Recognition of a Geotoga petraea protein by an antibody Fv

The target is a Se/S carrier protein-like domain-containing protein from Geotoga petraea, possibly a single domain of it. The site spans strands, helices and loops, and mixes charged side chains with hydrophobic ones.

Target sequence: MKTTLDLDSVLIIKNYKLISIKKMLDKKGIFSKIYPAPKSILESCAPIITFCSEDAKKIETELNQTAIDFEIEKLEFDIIQELLKK

Starting antibody Fv: VH: EVQLVESGGGVVQPGGSLRLSCAASGFKGNFPRMHWVRQAPGKGLEWVSVISRSSYTIYYADSVKGRFSISRDDSKNSLYLQMNSLRTEDTALYYCAKRTVLSIGPSGDVSLMLYVWGQGTTVTVSS VL: QSVLTQPPSASGTPGQRVTISCSGSSSKIVNYDINWYQQLPGTAPKLLIYSNNYRQSGVPDRFSGSKSGTSASLAISGLQSEDEADYYCAARLTENPYVFGGGTKLTVL

The predicted pose of the binder on its target:
Amino acid sequence: MKTTLDLDSVLIIKNYKLISIKKMLDKKGIFSKIYPAPKSILESCAPIITFCSEDAKKIETELNQTAIDFEIEKLEFDIIQELLKK
Amino acid sequence: EVQLVESGGGVVQPGGSLRLSCAASGFKGNFPRMHWVRQAPGKGLEWVSVISRSSYTIYYADSVKGRFSISRDDSKNSLYLQMNSLRTEDTALYYCAKRTVLSIGPSGDVSLMLYVWGQGTTVTVSS
Amino acid sequence: QSVLTQPPSASGTPGQRVTISCSGSSSKIVNYDINWYQQLPGTAPKLLIYSNNYRQSGVPDRFSGSKSGTSASLAISGLQSEDEADYYCAARLTENPYVFGGGTKLTVL
Repeated sequence: MKTTLDLDSVLIIKNYKLISIKKMLDKKGIFSKIYPAPKSILESCAPIITFCSEDAKKIETELNQTAIDFEIEKLEFDIIQELLKK
Repeated sequence: EVQLVESGGGVVQPGGSLRLSCAASGFKGNFPRMHWVRQAPGKGLEWVSVISRSSYTIYYADSVKGRFSISRDDSKNSLYLQMNSLRTEDTALYYCAKRTVLSIGPSGDVSLMLYVWGQGTTVTVSS
Repeated sequence: QSVLTQPPSASGTPGQRVTISCSGSSSKIVNYDINWYQQLPGTAPKLLIYSNNYRQSGVPDRFSGSKSGTSASLAISGLQSEDEADYYCAARLTENPYVFGGGTKLTVL
């Protein structure tokens, strides 16, 4: 069973696409959580989708067939611990 | 700050091979989606290839498909371009470029573009 | 031929406004964010405009970008001699490549 400790990658997309992509991931059974971006990822607190790196190929395969621009980065930290810092 | 330095360029005959490298420094975390872009003398910018963060997504310009191979080594923060069966029209300055995510406007939404470029390495293919 | 089409050249005199167009098929450019790059002689490209109309930090406000329908434009008002350069539009397409327009050589007369 995956937990938030397994969320070691982020998907960065424009805000207006966020909900539709989150729903697509849920329908595909891909464990993901939405968090505000920490400053180490974005200067703003724009929302990002975290996911397990093992699912990167599935996510890329789906998004490459769309006009949606996206980036994937690997987290070098626990997302919850990072967001608790001020 | 992120810096990119290309190397491996040189002079080679048609049909020859070269391997270009791009070393990245100043990263604070991720070595993300990376591109090769070339510019023939006196000509415009031509996108050559891209490799995703995961290496699962790789695309090539039609002009180089089957001859060029892009790869990355995240432990070394390095990007490579293996160029085989070189032709005179491959003569160019080859840049590596990093995709960057910026926050924009009052909403703080995101924009993705090629922002960080190296200075390039020259490849000359001539008899 | 490039998917993104730019005029090969443009010119103006100091103080004038110059516009450089970037066009593609209606189904492609309408769906994509357009970026603009300036390339001074002997240097790497420099980002000017991203996401159609946002200026990168340090870019004078006399540079502006817009997109309407199947076309994007870079406008340079108050033209100065240091604006003499090559200008490229660029976009990511559906197959996840990054493409450049053919480039426009701007001459300041």

Numbering runs sequentially along each chain and follows no antibody scheme. Antibody residues are marked heavy-chain or light-chain. All structures and outcomes here are computed predictions, untested by experiment.

At the start, heavy-chain CDR-H3 lies across target Ile12 to Asn15, Leu42, Ser44 and Asp69 to Glu71. CDR-H2 meets the helix bearing target Glu60, CDR-H1 reaches target Glu73 and Lys74, and the light chain pairs with target Lys14 and Asp69. Each step mutates the best design so far and is compared with it.

The first step, heavy-chain R99N in CDR-H3, is predicted to impair binding severely. The arginine forms salt bridges with target Asp69 and Glu71 and a hydrogen bond to the Phe70 backbone. With asparagine, the antibody cannot be placed reliably. A short, neutral amide probably lacks both the reach and the charge to engage this acidic stretch.

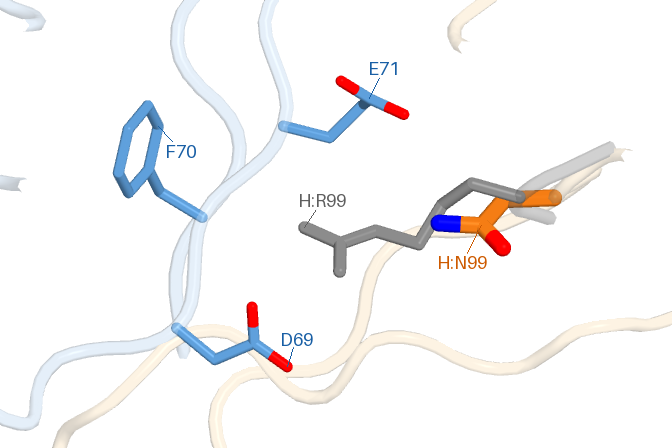
Heavy-chain R99N beside target Asp69, Phe70 and Glu71 in the earlier pose, with the old side chain gray, the new one orange and target residues blue. Each close-up shows one of several predicted models, with close polar atoms joined by dashes; the text follows the consensus of the predictions, so the two can differ.

Heavy-chain R33I, in CDR-H1, is also predicted to impair binding greatly. The arginine only grazes target Phe70 and Glu71, yet the variant has no dependable pose. Such light contacts do not explain the loss, although positive charge may be useful near an acidic surface.

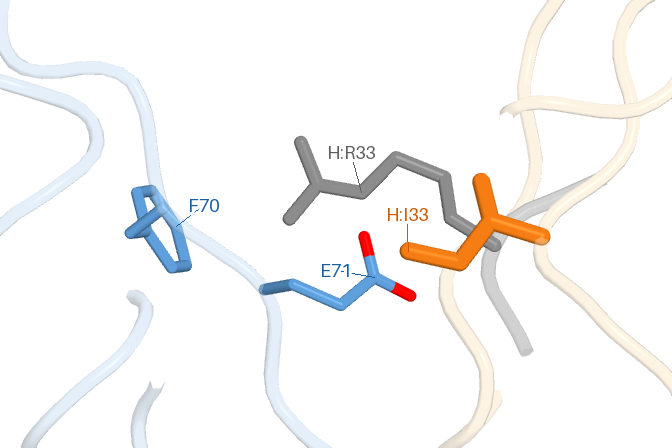
Heavy-chain R33I with target Phe70 and Glu71.

A large predicted impairment follows heavy-chain D109N in CDR-H3. The aspartate rests against target Lys14 and Asn15 and hydrogen-bonds to the Asn15 backbone. Asparagine instead packs and hydrogen-bonds with Lys14, while heavy-chain Ser103 and Gly108 lose hydrogen bonds to target Ser44, and heavy-chain Val110 loses its backbone bond to target Lys14. Since size hardly changes, the carboxylate may help seat the surrounding loop.

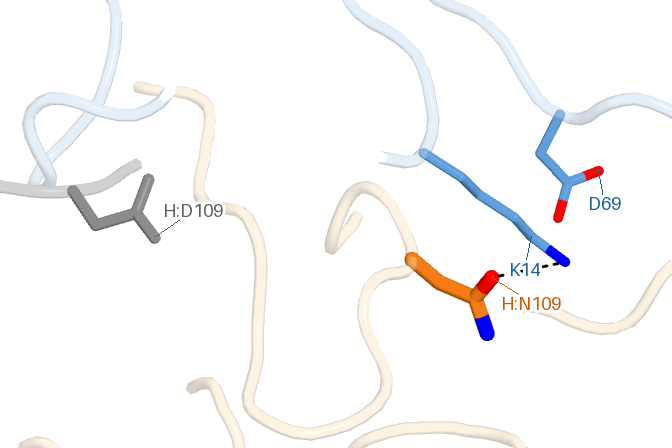
Heavy-chain D109N with target Lys14 and Asp69, the old binder overlaid on the new pose.

Together, heavy-chain D109R+L112I are predicted to impair binding sharply. Besides removing the same aspartate, this step alters the CDR-H3 leucine that lies against target Asp69, Phe70 and Glu71. No trustworthy pose results. Arginine could be repelled by target Lys14, but its effect cannot be separated from that of the differently branched isoleucine.

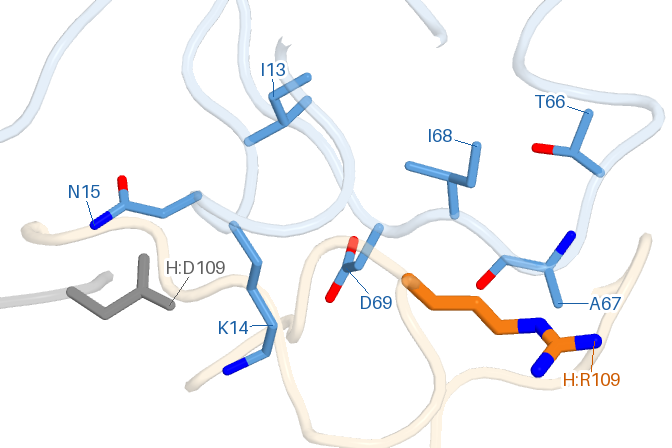
Heavy-chain D109R in the earlier pose, with target Ile13 to Asn15 and Thr66 to Asp69.

Light-chain D33G, in CDR-L1, is predicted to impair binding greatly. The aspartate makes a salt bridge with target Lys14, and without it the placement of the antibody is uncertain. Loss of the charge pair is a likely cause, though glycine may also loosen the loop.

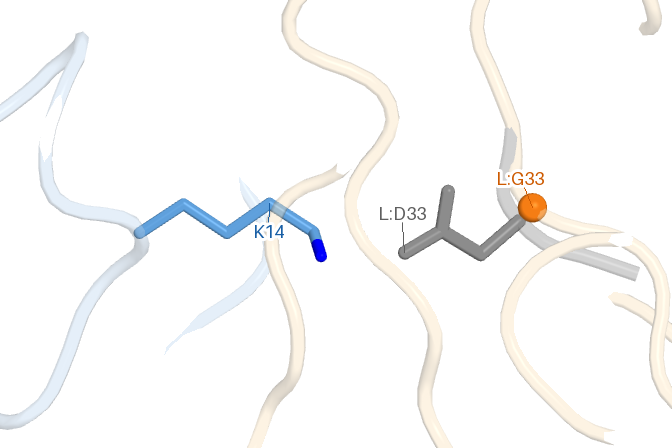
Light-chain D33G with target Lys14, shown in the earlier pose.

With heavy-chain L112S, predicted binding is again heavily impaired. Serine trades the leucine's packing along target Asp69 to Glu71 for a hydrogen bond to Asp69. Packing also disappears between heavy-chain Asn30 and target Glu73, heavy-chain Val110 and target Lys14, and light-chain Arg92 and target Asp69. A small polar group seems a poor substitute for nonpolar bulk here, even beside charged residues.

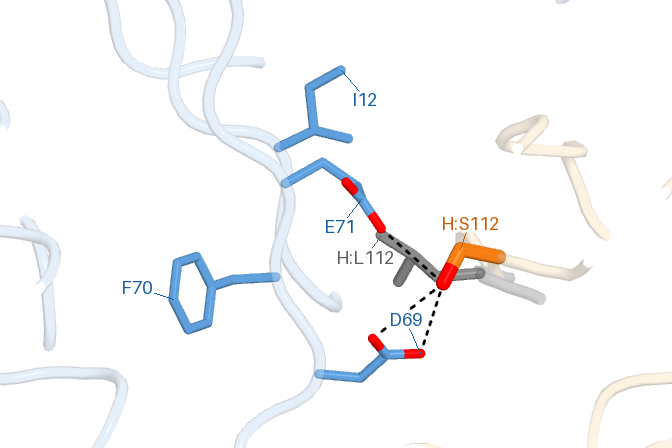
Heavy-chain L112S with target Ile12, Asp69, Phe70 and Glu71.

The pair heavy-chain R33L+S54R is predicted to impair binding severely. It removes the CDR-H1 arginine near target Phe70 and Glu71, along with a CDR-H2 serine that hydrogen-bonds to target Glu60. An arginine might in principle pair with that glutamate, but no reliable complex emerges. Either mutation could be responsible.

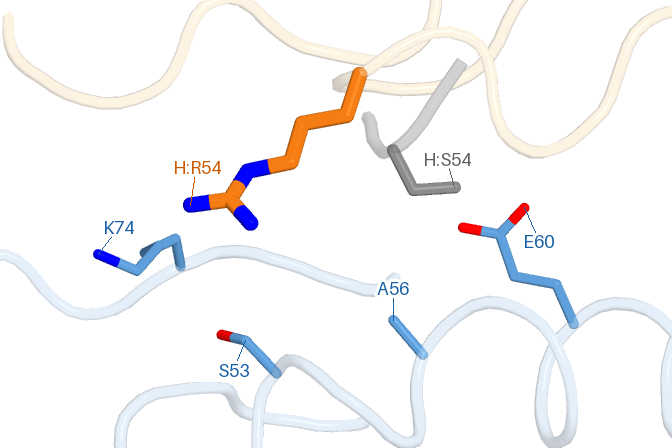
Heavy-chain S54R with target Ser53, Ala56, Glu60 and Lys74.

Heavy-chain R53K+R99M is predicted to impair binding, though less drastically. In CDR-H2, an arginine packed against target Ile72 becomes a lysine that merely brushes Ile72 and Lys74. In CDR-H3, methionine gives up the salt bridges and backbone hydrogen bond, keeping only a faint contact with target Glu71. Heavy-chain Asn30 also loses packing on target Lys74, and heavy-chain Ser103 its bond to the target Ser44 backbone. The result agrees with a need for charge at heavy-chain position 99, without isolating it.

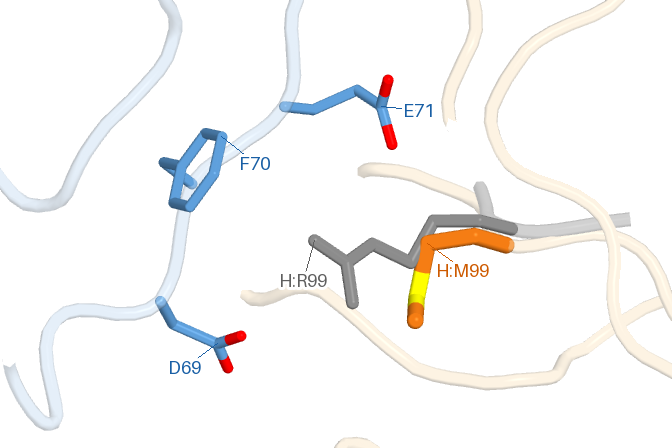
Heavy-chain R99M with target Asp69, Phe70 and Glu71.

Predicted binding is essentially unchanged by heavy-chain S107I, which is not kept. This CDR-H3 serine skims target Asn15, and isoleucine does little more, skimming Asn15 and Ala46, while heavy-chain Asn30 loses its packing against target Lys74. The added hydrophobic surface apparently finds little to cover.

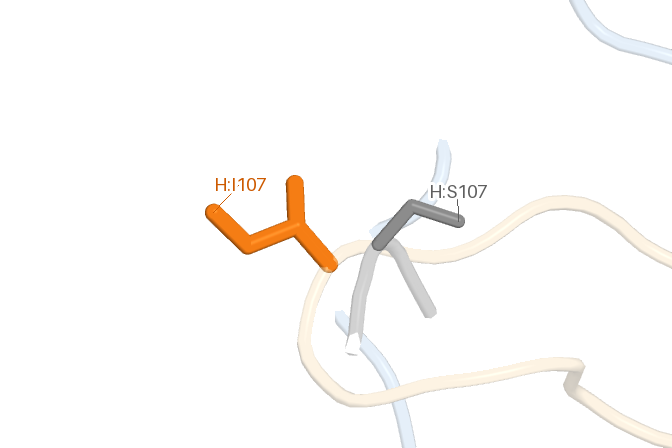
Heavy-chain S107I, the old binder overlaid on the new pose, with no target residue near enough to draw.

In CDR-H2, heavy-chain T57I is predicted to impair binding. Threonine hydrogen-bonds to target Glu60 and Asn64 through its side chain, and to Glu60 through its backbone. Isoleucine simply rests against Glu60. Both side chains branch at the beta carbon, so the hydroxyl is probably what suits this polar face of the helix.

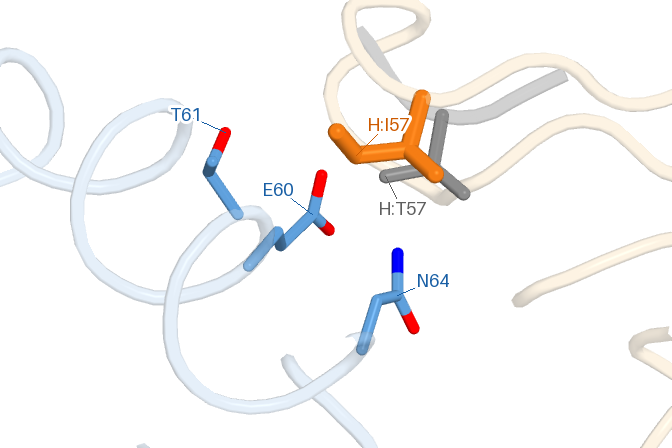
Heavy-chain T57I with target Glu60, Thr61 and Asn64.

Heavy-chain L112F is predicted to improve binding, and the variant becomes the best design so far. Phenylalanine preserves the leucine's packing against target Asp69, Phe70 and Glu71 and extends it to Ile12. Set beside the serine result, this suggests that the position rewards a broad nonpolar side chain, able to cover the carbon portions of the acidic residues and reach a hydrophobic neighbour.

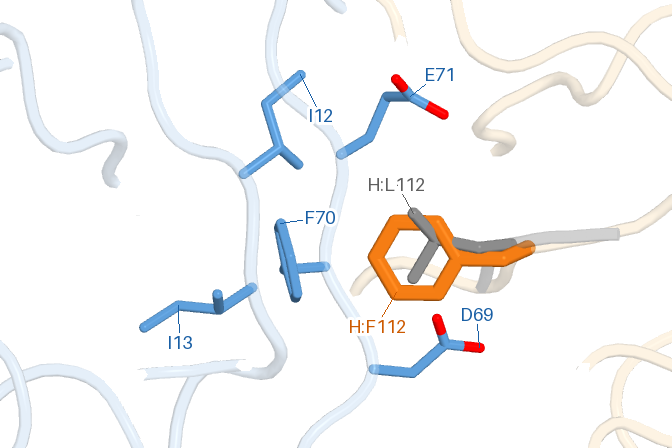
Heavy-chain L112F with target Ile12, Ile13, Asp69, Phe70 and Glu71.

On this new background, light-chain T94I in CDR-L3 leaves predicted binding about the same and is not carried forward. A glancing contact with target Ala67 becomes firmer packing. However, heavy-chain Pro32 no longer packs against target Glu71, nor heavy-chain Phe112 against target Ile12, so the gain and losses may cancel.

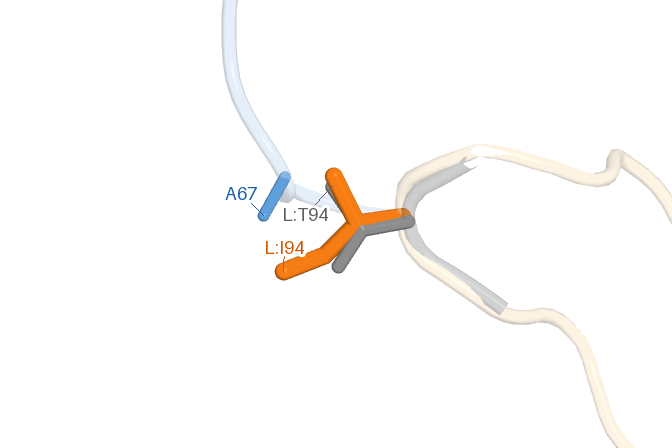
Light-chain T94I with target Ala67.

The CDR-H1 mutations heavy-chain G29H+P32E are predicted to impair binding greatly. The glycine scarcely meets target Glu76, whereas histidine packs against target Lys39 and Ser40 and bonds to the Lys39 backbone. The glutamate loses the proline's packing on target Glu71 and finds no lasting partner. The pose shifts: heavy-chain Arg33 exchanges its backbone bond to target Glu71 for packing and a salt bridge there, plus a bond to the target Ile72 backbone, while heavy-chain Asn30 loses contacts with target Glu73 and Lys74. Replacing both glycine and proline may reshape the loop at a cost that the new contacts do not repay.

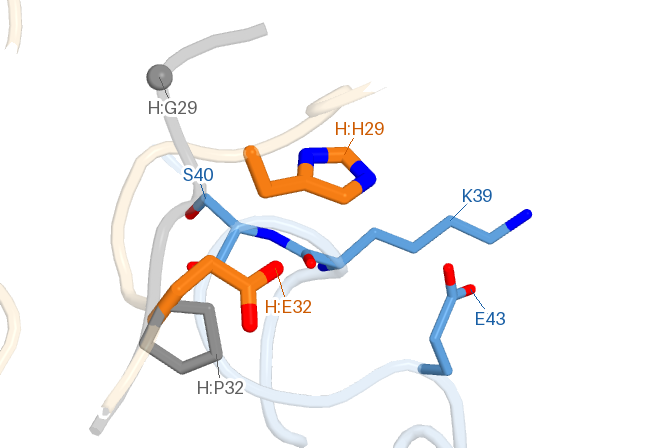
Heavy-chain G29H+P32E with target Lys39, Ser40 and Glu43, the old binder overlaid on the new pose.

Combining heavy-chain R53S + light-chain Q56P is predicted to improve binding, and both join heavy-chain L112F in the best design so far. Where the arginine leans on target Ile72, serine hydrogen-bonds to that residue's backbone. Heavy-chain Tyr56 gains packing against target Glu60, although heavy-chain Pro32 and Arg33 lose contacts with target Glu71, and heavy-chain Val101 with target Ile12. The light-chain position, in CDR-L2, has no persistent target contact before or after. A small hydroxyl suited to the strand's backbone is thus the more direct explanation, but neither mutation is tested alone.

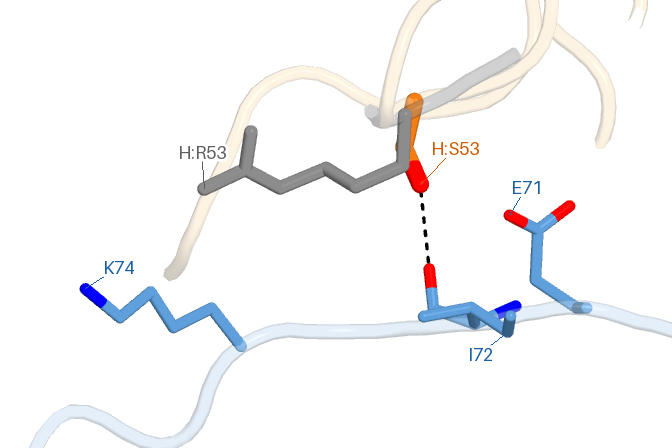
Heavy-chain R53S with target Glu71, Ile72 and Lys74.

For heavy-chain D109Y, the prediction is severely impaired binding. The aspartate still packs against target Asn15 and bonds to its backbone, whereas the tyrosine variant cannot be positioned with confidence. The ring may crowd the site, but asparagine also fares badly here, so the missing carboxylate is the likelier common cause.

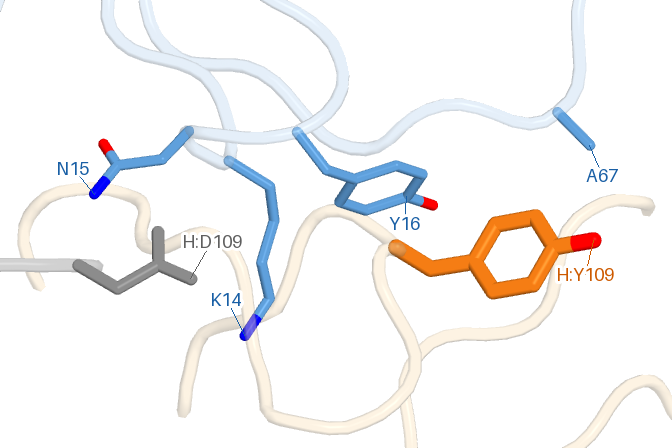
Heavy-chain D109Y in the earlier pose, with target Lys14, Asn15, Tyr16 and Ala67.

Heavy-chain P32G+Y56F makes no appreciable difference to predicted binding and is set aside. The proline by now has no stable target contact, and glycine only brushes target Glu71. In CDR-H2, phenylalanine touches target Lys57 and Glu60 more lightly than tyrosine does, and heavy-chain Thr57 loses packing on target Asn64. Possibly in compensation, heavy-chain Arg33, Val101 and Asp109 regain contacts with target Glu71, Ile12 and Lys14, respectively.

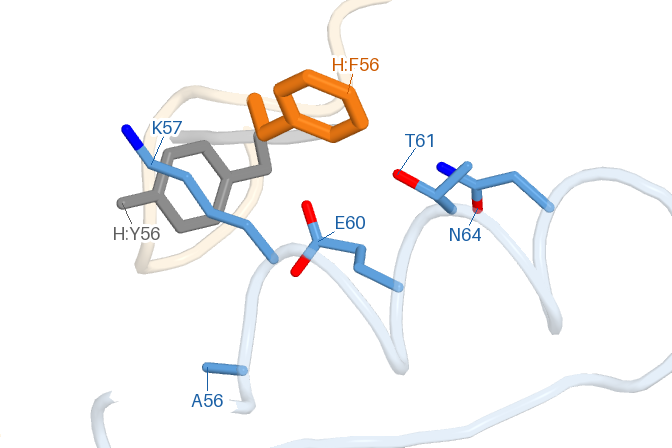
Heavy-chain Y56F with target Ala56, Lys57, Glu60, Thr61 and Asn64.

Heavy-chain R33Y+G108S is predicted to impair binding greatly. Tyrosine packs against target Phe70 and Glu71, which the arginine only grazes. The CDR-H3 serine, like the glycine, lightly touches target Asn15, Ser44 and Ala46, and heavy-chain Asp109 gains packing on target Lys14. These contacts do not account for the result. Every variant lacking heavy-chain Arg33 fares poorly, though here the loss of a flexible glycine may also matter.

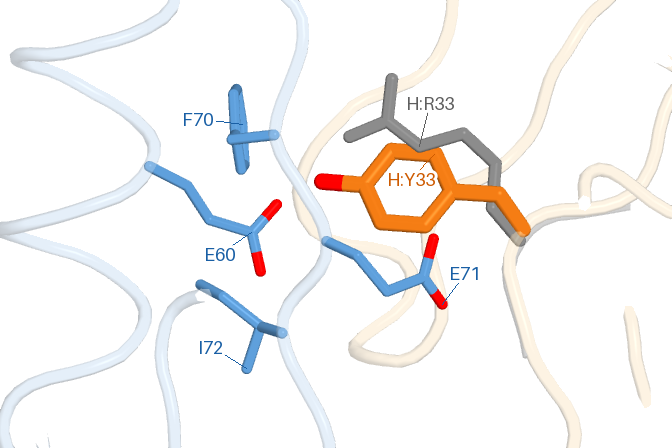
Heavy-chain R33Y with target Glu60, Phe70, Glu71 and Ile72.

The best design overall carries heavy-chain R53S+L112F and light-chain Q56P. It is predicted to bind far better than the starting antibody, and its interface is modelled with confidence.

Final antibody Fv: VH: EVQLVESGGGVVQPGGSLRLSCAASGFKGNFPRMHWVRQAPGKGLEWVSVISSSSYTIYYADSVKGRFSISRDDSKNSLYLQMNSLRTEDTALYYCAKRTVLSIGPSGDVSFMLYVWGQGTTVTVSS VL: QSVLTQPPSASGTPGQRVTISCSGSSSKIVNYDINWYQQLPGTAPKLLIYSNNYRPSGVPDRFSGSKSGTSASLAISGLQSEDEADYYCAARLTENPYVFGGGTKLTVL

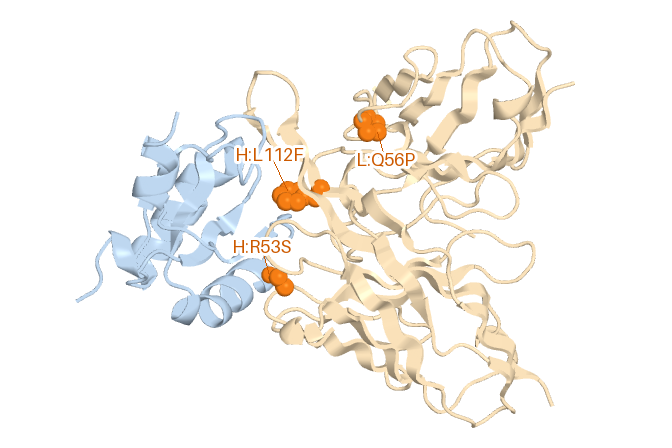
The whole final complex, with the target pale blue, the antibody pale orange and side chains that differ from the start as orange spheres.

Against this target, the predictions favor matched charges around a patch of nonpolar packing. Heavy-chain Arg99 pairs with target Asp69 and Glu71, light-chain Arg92 with target Asp69, and light-chain Asp33 with target Lys14, while heavy-chain Asp109 holds the target Asn15 backbone. Heavy-chain position 112 does best with a large hydrophobic side chain, phenylalanine among those tried. Heavy-chain Val101 and Val110, which are never varied, cover target Leu42. In CDR-H2, the favored design uses small hydroxyl side chains: heavy-chain Ser52, Ser54 and Thr57 at target Glu60, and heavy-chain Ser53 at the target Ile72 backbone.

The predictions argue against removing the charge of heavy-chain Arg99, heavy-chain Asp109 or light-chain Asp33, shrinking heavy-chain position 112 to a polar residue, or making heavy-chain Thr57 hydrophobic. They also favor keeping heavy-chain Arg33 despite its sparse contacts, and show no benefit from extra hydrophobic bulk at heavy-chain position 107 or light-chain position 94.